The target is an HPr family phosphocarrier protein from Blautia, possibly one domain of it: DRATRGIGNPTKFVIEPNIIVYTEKRGEKTMTVRKVQFESMDEVNRFLDVTEHFPFAVDLKRGSRTVNGKSILGVVSIGLGREMDFCAHVPELAPEITSSLGFCMR
The binder is a nanobody of 114 residues, and the starting version reads: QVQLVESGGGLVQAGGSLRLSCAASGSVLSLNIVGWYRQAPGKQRELVAAIRRSGTTDYADSVKGRFTLSRDNAKNTVYLQMNSLKPEDTAVYYCNVIGLDYYWGQGTQVTVSS

Computed backbone of the complex, before any changes:
Amino acid sequence: DRATRGIGNPTKFVIEPNIIVYTEKRGEKTMTVRKVQFESMDEVNRFLDVTEHFPFAVDLKRGSRTVNGKSILGVVSIGLGREMDFCAHVPELAPEITSSLGFCMR
Amino acid sequence: QVQLVESGGGLVQAGGSLRLSCAASGSVLSLNIVGWYRQAPGKQRELVAAIRRSGTTDYADSVKGRFTLSRDNAKNTVYLQMNSLKPEDTAVYYCNVIGLDYYWGQGTQVTVSS
Repeated sequence: DRATRGIGNPTKFVIEPNIIVYTEKRGEKTMTVRKVQFESMDEVNRFLDVTEHFPFAVDLKRGSRTVNGKSILGVVSIGLGREMDFCAHVPELAPEITSSLGFCMR
Repeated sequence: QVQLVESGGGLVQAGGSLRLSCAASGSVLSLNIVGWYRQAPGKQRELVAAIRRSGTTDYADSVKGRFTLSRDNAKNTVYLQMNSLKPEDTAVYYCNVIGLDYYWGQGTQVTVSS
């Protein structure tokens, strides 16, 4: 574990251009961040179809705005056509989840 | 062309209830997310409740626990049950497909007297 154990705050690593991982104080990864973008309301609806069944928390972040990624009003309010952070509160996304969200991953 | 028509508004005392209806015409299959909005005099239109085709609902904090959305697919209609109404709920209520900003019906007036 080369993560910086004992630092006290989550450490941000950039593994790929659109993949950011966070670790906790002892180098344990606590969330996965991906870039997503919606081009239509159909994509918003598909996103919600997938996320509403997740057993873990999901946020969408754009600038200072954070919304619950399982919330209809939240996801609709953040809008179309702009890239944002999809923040899943798990150390990694199962391949099935990544595949199911491929239409909006950037 | 999609047309959504609101009805069920009226004058009611504080603490009362009203049930709004949103009837669809045209192609129902194009309805993905239907929202109820309201606009009080001098204020911006705000989204207060939304329902997906699946039946999953979400609400603004100001109405959570008092308003309930439901859908009757056989009648191509969405209902907004409004309970424990307050004077601040007074507004014209509109339904629309979320994201369809260029079309708005006449709405239905809800007036809550104290």

Every structure here is modelled, and every verdict on binding is a prediction calculated from a modelled interface, not a measurement. Residues are numbered sequentially along each chain as shown.

The site on the target combines two helical stretches, Met41 to Glu52 and Ile72 to Val76, with a loop carrying Lys70 and Ser71. Met41, Val44, Leu48, Ile72, Leu73 and Val76 offer greasy surface; Asp42, Asp49 and Glu52 add negative charge.

In the starting model, the binder's CDR2 does most of the work. Arg52 forms salt bridges with target Asp49 and Glu52 and hydrogen bonds with Asn45. Thr56 hydrogen-bonds to Glu52, Asp58 holds the Ser71 to Leu73 stretch, and Ala50 rests against Ile72. Leu47, in the framework, covers Leu73, and Ile98, in CDR3, sits against Val76.

Candidate 1: I33M, T56R, D58N, Y102E

Four binder mutations come together. In CDR1, Ile33 only grazes the target's greasy patch. In CDR2, Thr56 hydrogen-bonds to target Glu52, while Asp58 hydrogen-bonds to Ser71 and to the backbone of Ile72 and Leu73. Tyr102, in CDR3, has no lasting contact.

Following I33M, T56R, D58N and Y102E, the modelled complex shows improved binding, by a clear margin, and all four mutations enter the working design. Met33 now rests against target Met41, Asn45 and Ile72. Arg56 forms a salt bridge with Glu52. Asn58 keeps a hydrogen bond to the backbone of Ile72 but loses those to Ser71 and Leu73. Glu102 still touches nothing consistently. The new pairing of opposite charges at Arg56 may help, but the four changes cannot be separated.

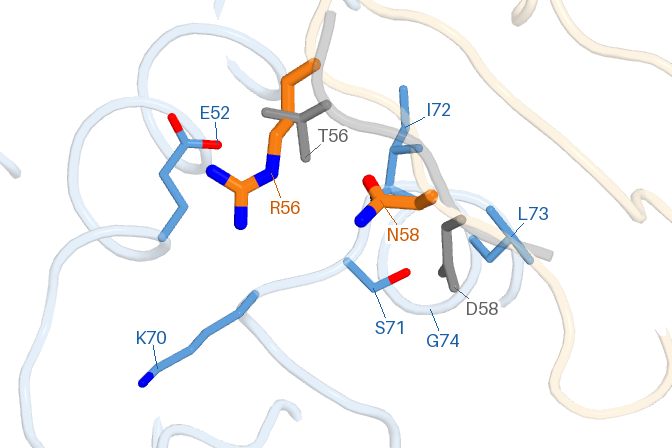
D58N and T56R near target residues Glu52, Ser71, Ile72 and Leu73, with the old side chains in gray, the new ones in orange and the target in blue. Dashes in these pictures mark polar contacts in a single prediction; the text goes by what most predictions agree on, which may be fewer bonds.

Candidate 2: L31E, N58D, L100N

Binder residues Leu31, in CDR1, and Leu100, in CDR3, have no lasting contact with the target. Asn58, in CDR2, lies against Ser71 and Ile72 and hydrogen-bonds to the backbone of Ile72. N58D brings back the starting residue.

The likely effect of L31E, N58D and L100N is that binding gets stronger, again by a clear margin in the prediction, and the working design takes on all three. Asp58 regains its hydrogen bonds to Ser71 and to the backbone of Ile72 and Leu73. Glu31 and Asn100 remain without steady contacts. The recovered hydrogen bonds are a plausible reason, though the other two mutations may contribute in ways the contacts don't reveal.

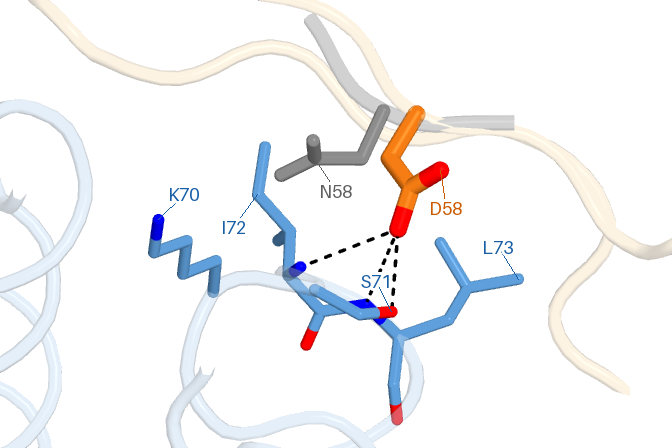
N58D beside target residues Lys70, Ser71, Ile72 and Leu73.

Candidate 3: A50G, S54D, R56F, D58E

All four positions are in the binder's CDR2. Ala50 sits against target Ile72, and Ser54 has no settled contact. Arg56 pairs with Glu52 and hydrogen-bonds to the backbone of Lys70. Asp58 grips Ser71, Ile72 and Leu73.

With A50G, S54D, R56F and D58E, predicted binding weakens greatly, and the working design stays as it is. Gly50 and Phe56 make only glancing contacts. Asp54 lies near target Asp49, which is also negative. Glu58 keeps much of the old contact but loses the hydrogen bond to the backbone of Leu73. Losing the Arg56 salt bridge is one likely cost; the shares of the four mutations remain unknown.

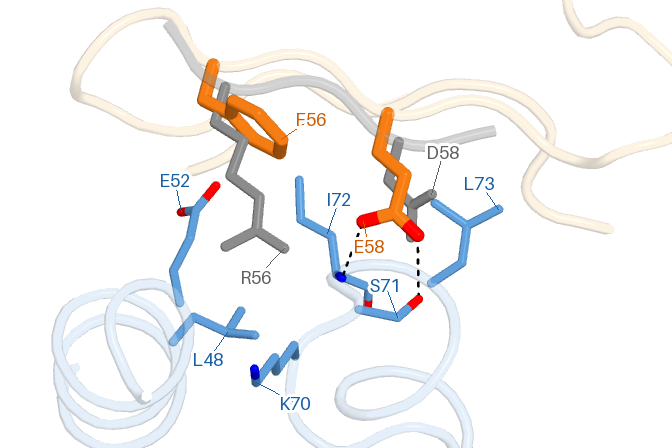
D58E and R56F near target residues Leu48, Glu52, Lys70, Ser71, Ile72 and Leu73.

Candidate 4: I98V

Ile98, in the binder's CDR3, rests against target Val76. The mutation keeps the side chain greasy but shortens it by one carbon.

Change: I98V. Effect on the binder's predicted hold on the target: much looser. The mutation is not kept. Val98 now meets Met41 instead of Val76, and contacts shift elsewhere: Arg52 no longer lies against Asp49 and Ile72, and Asp58 loses its hydrogen bond to the backbone of Leu73. The smaller side chain probably fills this spot less well, letting the binder settle differently.

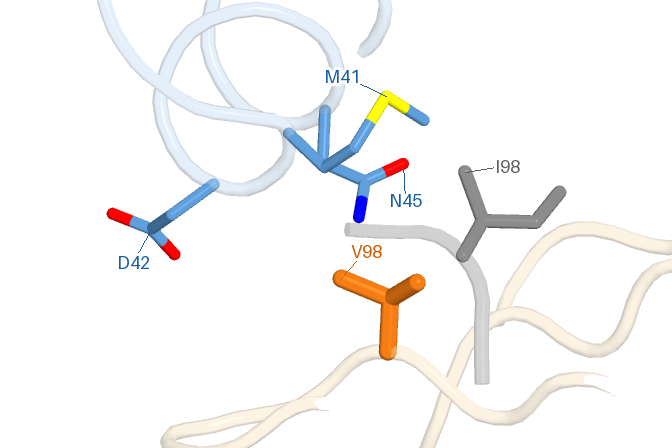
I98V near target residues Met41, Asp42 and Asn45, with the old binder laid onto the new pose.

Candidate 5: Y59R

Tyr59, in the binder's CDR2, only grazes target Leu73. The mutation trades an aromatic ring for a positively charged chain.

Binding-wise, the Y59R variant is predicted to be essentially unchanged, so it is not adopted. Arg59 also just grazes Leu73. With so little contact before or after, this position probably has little influence on the interface.

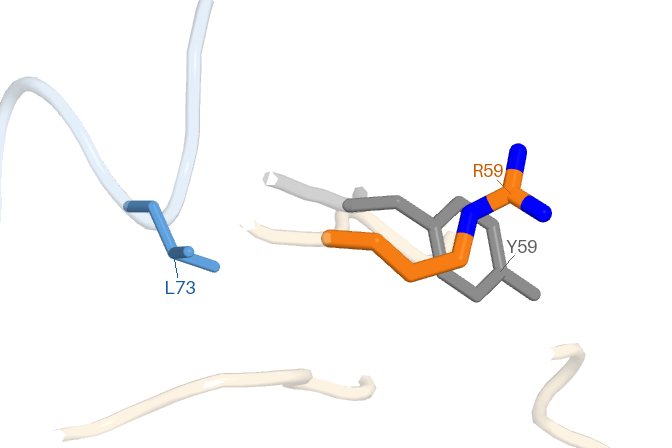
Y59R beside target residue Leu73.

Candidate 6: M33S, T57I, D58S, G99R

In the working design, the binder's Met33 rests against target Met41 and Asn45. Thr57 lightly touches Ile72, Asp58 holds Ser71, Ile72 and Leu73, and Gly99, in CDR3, lightly touches Met41.

Following M33S, T57I, D58S and G99R, the complex shows badly impaired binding in the prediction, and the working design stands. The model offers no dependable placement for this binder, so its new contacts cannot be described. M33S swaps a long greasy side chain for a small polar one, a likely loss against Met41, but nothing here isolates it.

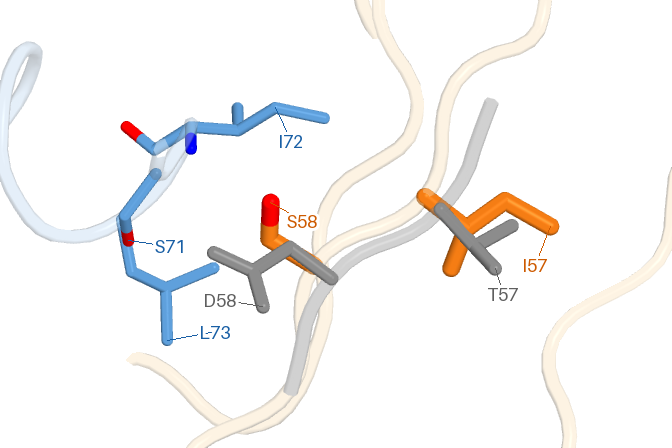
D58S and T57I near target residues Ser71, Ile72 and Leu73, with the variant laid onto the earlier design's pose.

Candidate 7: R56W, D58Q, I98F, G99L

Binder Arg56 pairs with target Glu52 and hydrogen-bonds to the backbone of Lys70. Asp58 holds Ser71 to Leu73, Ile98 covers Val76, and Gly99 brushes Met41.

The likely effect of R56W, D58Q, I98F and G99L is that binding gets much weaker, and none is carried forward. Again the modelled placement is too uncertain to read contacts from. R56W and D58Q both remove charge where the working design uses it, which may hurt, but the four effects remain tangled.

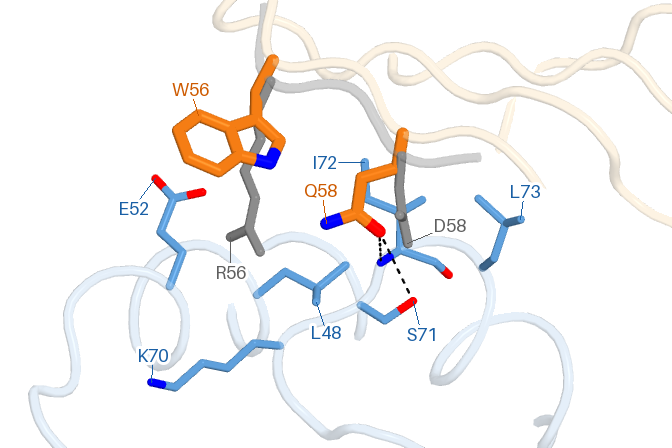
D58Q and R56W near target residues Leu48, Glu52, Lys70, Ser71, Ile72 and Leu73.

Candidate 8: R52L

Arg52, in the binder's CDR2, is richly connected. It forms salt bridges with target Asp49 and Glu52, hydrogen-bonds to Asn45 and to the backbone of Asn45 and Leu48, and lies against Leu48, Asp49 and Ile72. Leucine can make none of those polar contacts.

With R52L, predicted binding improves greatly, and Leu52 joins the working design. It nestles against Asn45, Leu48 and Ile72. Nearby, Met33 reaches Val44, while Arg53 gains contact with Asn45, including a hydrogen bond from its own backbone. A greasy side chain probably suits Leu48 and Ile72 better than a charged one, though the contact list alone doesn't explain so large a gain.

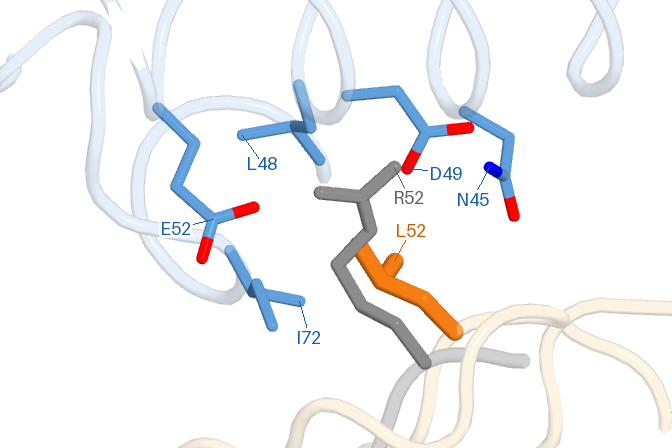
R52L near target residues Asn45, Leu48, Asp49, Glu52 and Ile72.

Candidate 9: S54D

Ser54, in the binder's CDR2, lightly touches target Asp49. The mutation adds a negative charge.

Change: S54D. Effect on the binder's predicted hold on the target: much looser. Ser54 therefore stays. Asp54 sits close to both Asp49 and Glu52, and repulsion between these negative charges is the likely reason. Arg56 gains a salt bridge with Asp49 but loses its hydrogen bond to the backbone of Lys70, and Leu52 and Arg53 lose contacts with Asn45.

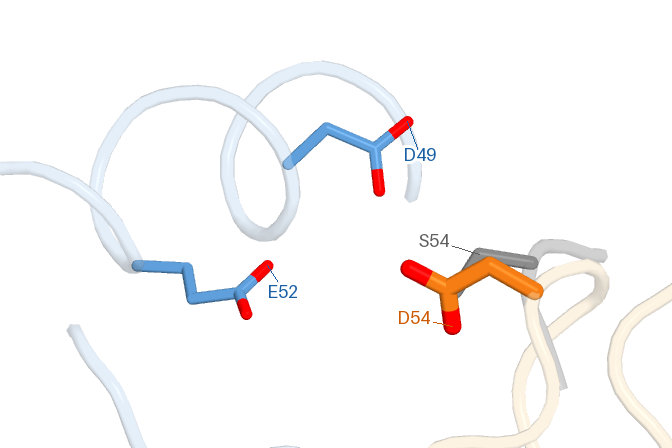
S54D near target residues Asp49 and Glu52.

Candidate 10: I98T

Binder Ile98 still covers target Val76. Threonine is smaller and carries a polar hydroxyl group.

Binding-wise, the I98T variant is predicted to be severely impaired, and Ile98 is retained. Thr98 meets Met41 rather than Val76, as valine does at this position. Met33 loses Val44, and Leu52 and Arg53 lose contacts with Asn45. Reduced greasy bulk is the likely common problem.

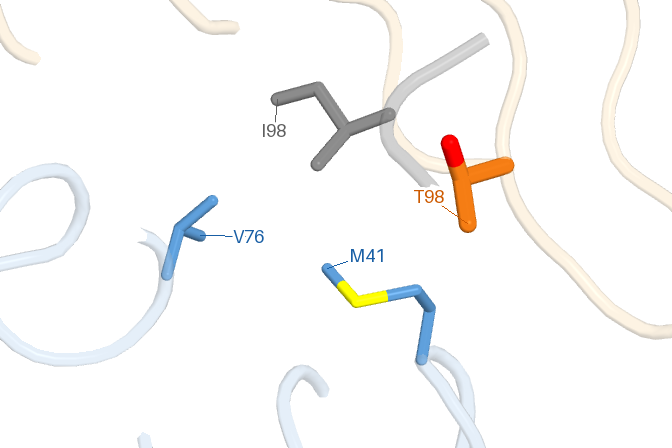
I98T near target residues Met41 and Val76.

Candidate 11: L52H

Binder Leu52 lies against target Asn45, Leu48 and Ile72. Histidine brings a polar ring to the same place.

Following L52H, the complex shows impaired binding in the prediction, a clear loss, and Leu52 remains. His52 hydrogen-bonds to Asn45 and its backbone, and touches Leu48, Asp49 and Ile72. Arg53 and Ser54 also gain polar contacts, with Asp49 and Glu52 respectively. Yet Met33 leaves Met41 and Val44. The added polar contacts seem not to repay the loss of a purely greasy side chain.

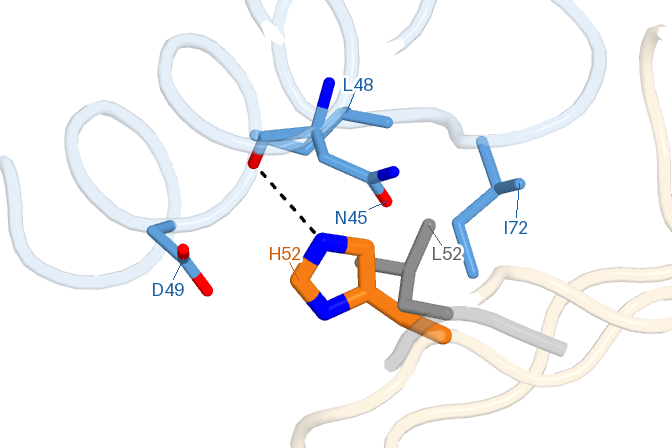
L52H near target residues Asn45, Leu48, Asp49 and Ile72.

Candidate 12: L52N, R56H, D58K

Three CDR2 positions in the binder change. Leu52 lies against target Asn45, Leu48 and Ile72. Arg56 pairs with Glu52 and hydrogen-bonds to the backbone of Leu48 and Lys70. Asp58 holds Ser71, Ile72 and Leu73.

The likely effect of L52N, R56H and D58K is that binding gets much weaker, so the working design is unchanged. No reliable placement emerges, and the new contacts stay unknown. L52N gives up greasy contact, and D58K reverses a charge; either could contribute.

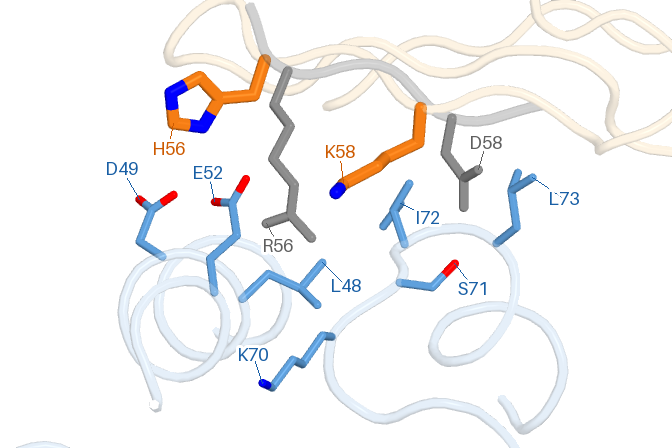
D58K and R56H near target residues Leu48, Asp49, Glu52, Lys70, Ser71, Ile72 and Leu73.

Candidate 13: L52E, R53Y, T57P, D58R

These mutations also fall in the binder's CDR2. Leu52 and Asp58 keep the contacts just described. Arg53 forms a salt bridge with target Asp42 and, through its backbone, a hydrogen bond with Asn45. Thr57 grazes Ile72.

With L52E, R53Y, T57P and D58R, predicted binding weakens greatly, and all four are set aside. The model cannot place the binder dependably. L52E puts a negative charge where the target already has Asp49 and Glu52 nearby, a likely penalty, but not one that can be singled out.

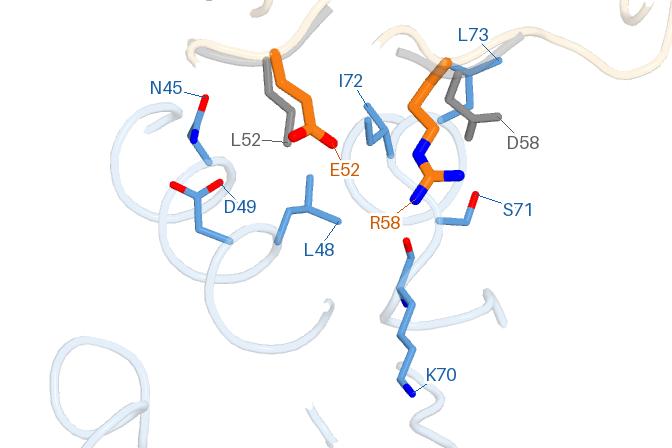
D58R and L52E near target residues Asn45, Leu48, Asp49, Lys70, Ser71, Ile72 and Leu73, with the variant laid onto the earlier design's pose.

Candidate 14: M33V

Met33, in the binder's CDR1, now rests against target Met41, Val44, Asn45 and Val76. Valine is greasy too, but shorter.

Change: M33V. Effect on the binder's predicted hold on the target: much looser. Met33 stays. Val33 keeps only Met41, and Leu52 and Arg53 lose contacts with Asn45. The shorter side chain probably cannot cover the same surface.

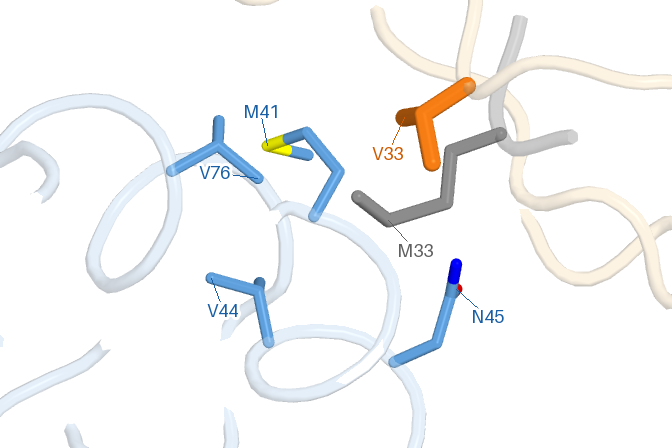
M33V near target residues Met41, Val44, Asn45 and Val76.

Candidate 15: M33I

The same Met33 and its four target neighbors are in play. Isoleucine is one carbon larger than valine and was the starting residue here.

Binding-wise, the M33I variant is predicted to be about the same, so the working design keeps Met33. Ile33 rests steadily only against Asn45. The extra carbon may explain why isoleucine fares better than valine, but the contacts don't show why it matches methionine.

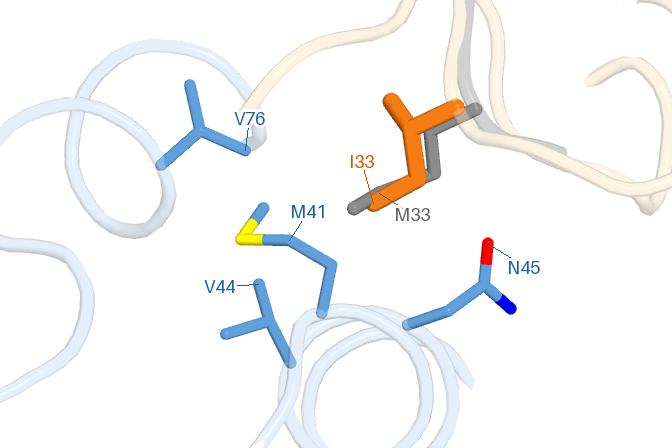
M33I near target residues Met41, Val44, Asn45 and Val76.

Candidate 16: L52F, R53Y, Y59F, I98F

Binder Leu52 lies against target Asn45, Leu48 and Ile72. Arg53 pairs with Asp42, Tyr59 grazes Leu73, and Ile98 covers Val76. Each becomes an aromatic residue or, at Tyr59, a less polar one.

Following L52F, R53Y, Y59F and I98F, the complex shows badly impaired binding in the prediction, and none is adopted. No trustworthy placement is available. R53Y removes the positive charge facing Asp42, and the bulkier rings may fit poorly, but the causes cannot be divided.

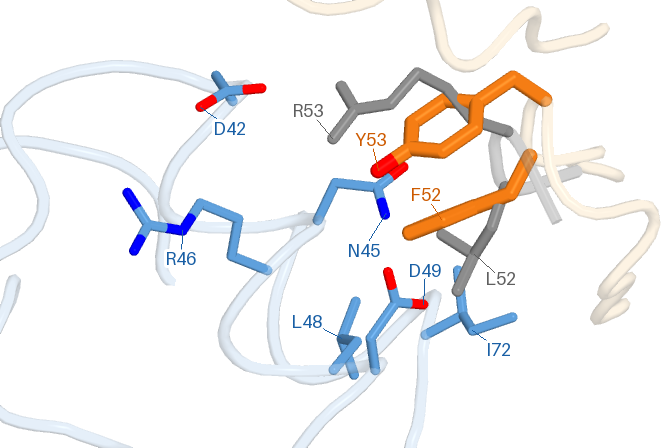
L52F and R53Y near target residues Asp42, Asn45, Arg46, Leu48, Asp49 and Ile72, with the variant laid onto the earlier design's pose.

The final design

The best design overall is the one reached with R52L, and its predicted binding is far better than the start's. It differs from the start by L31E, I33M, R52L, T56R, L100N and Y102E: QVQLVESGGGLVQAGGSLRLSCAASGSVLSENMVGWYRQAPGKQRELVAAILRSGRTDYADSVKGRFTLSRDNAKNTVYLQMNSLKPEDTAVYYCNVIGNDEYWGQGTQVTVSS

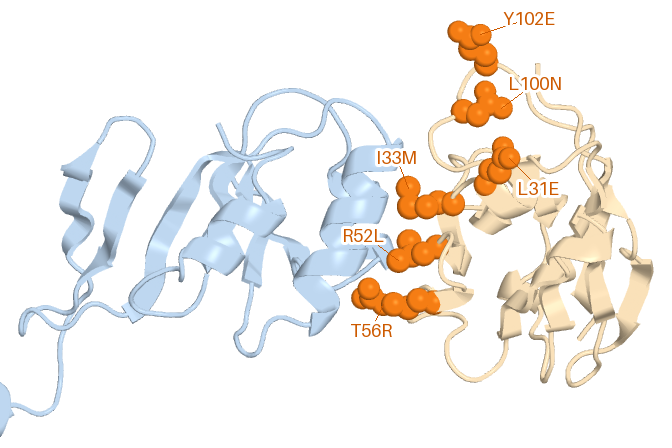
The whole final complex, with the target in pale blue, the binder in pale orange and the side chains that differ from the start as orange spheres.

What this target wants from a binder

The predictions favor a greasy center with charges placed around it. Position 52 carries the clearest lesson: leucine, against target Leu48 and Ile72, is predicted to beat both arginine and histidine when tested alone. Asparagine, glutamate and phenylalanine appear only in failed combinations.

Position 98 favors isoleucine over Val76; valine and threonine each cost a great deal. Position 33 favors methionine or isoleucine, while valine is too small a substitute.

Around that center, the model pairs Arg56 with Glu52 and Arg53 with Asp42, and uses Asp58 to hold Ser71 and the backbone of Ile72 and Leu73. Keeping these charges looks sensible, but replacements at all three positions were only tried alongside other mutations, so their individual worth is uncertain.

The clearest thing to avoid is a negative charge at position 54, close to Asp49 and Glu52. Position 59 appears tolerant, at least of arginine. More broadly, a greater number of polar contacts does not guarantee stronger predicted binding: at position 52, the side chain with fewer of them comes out ahead.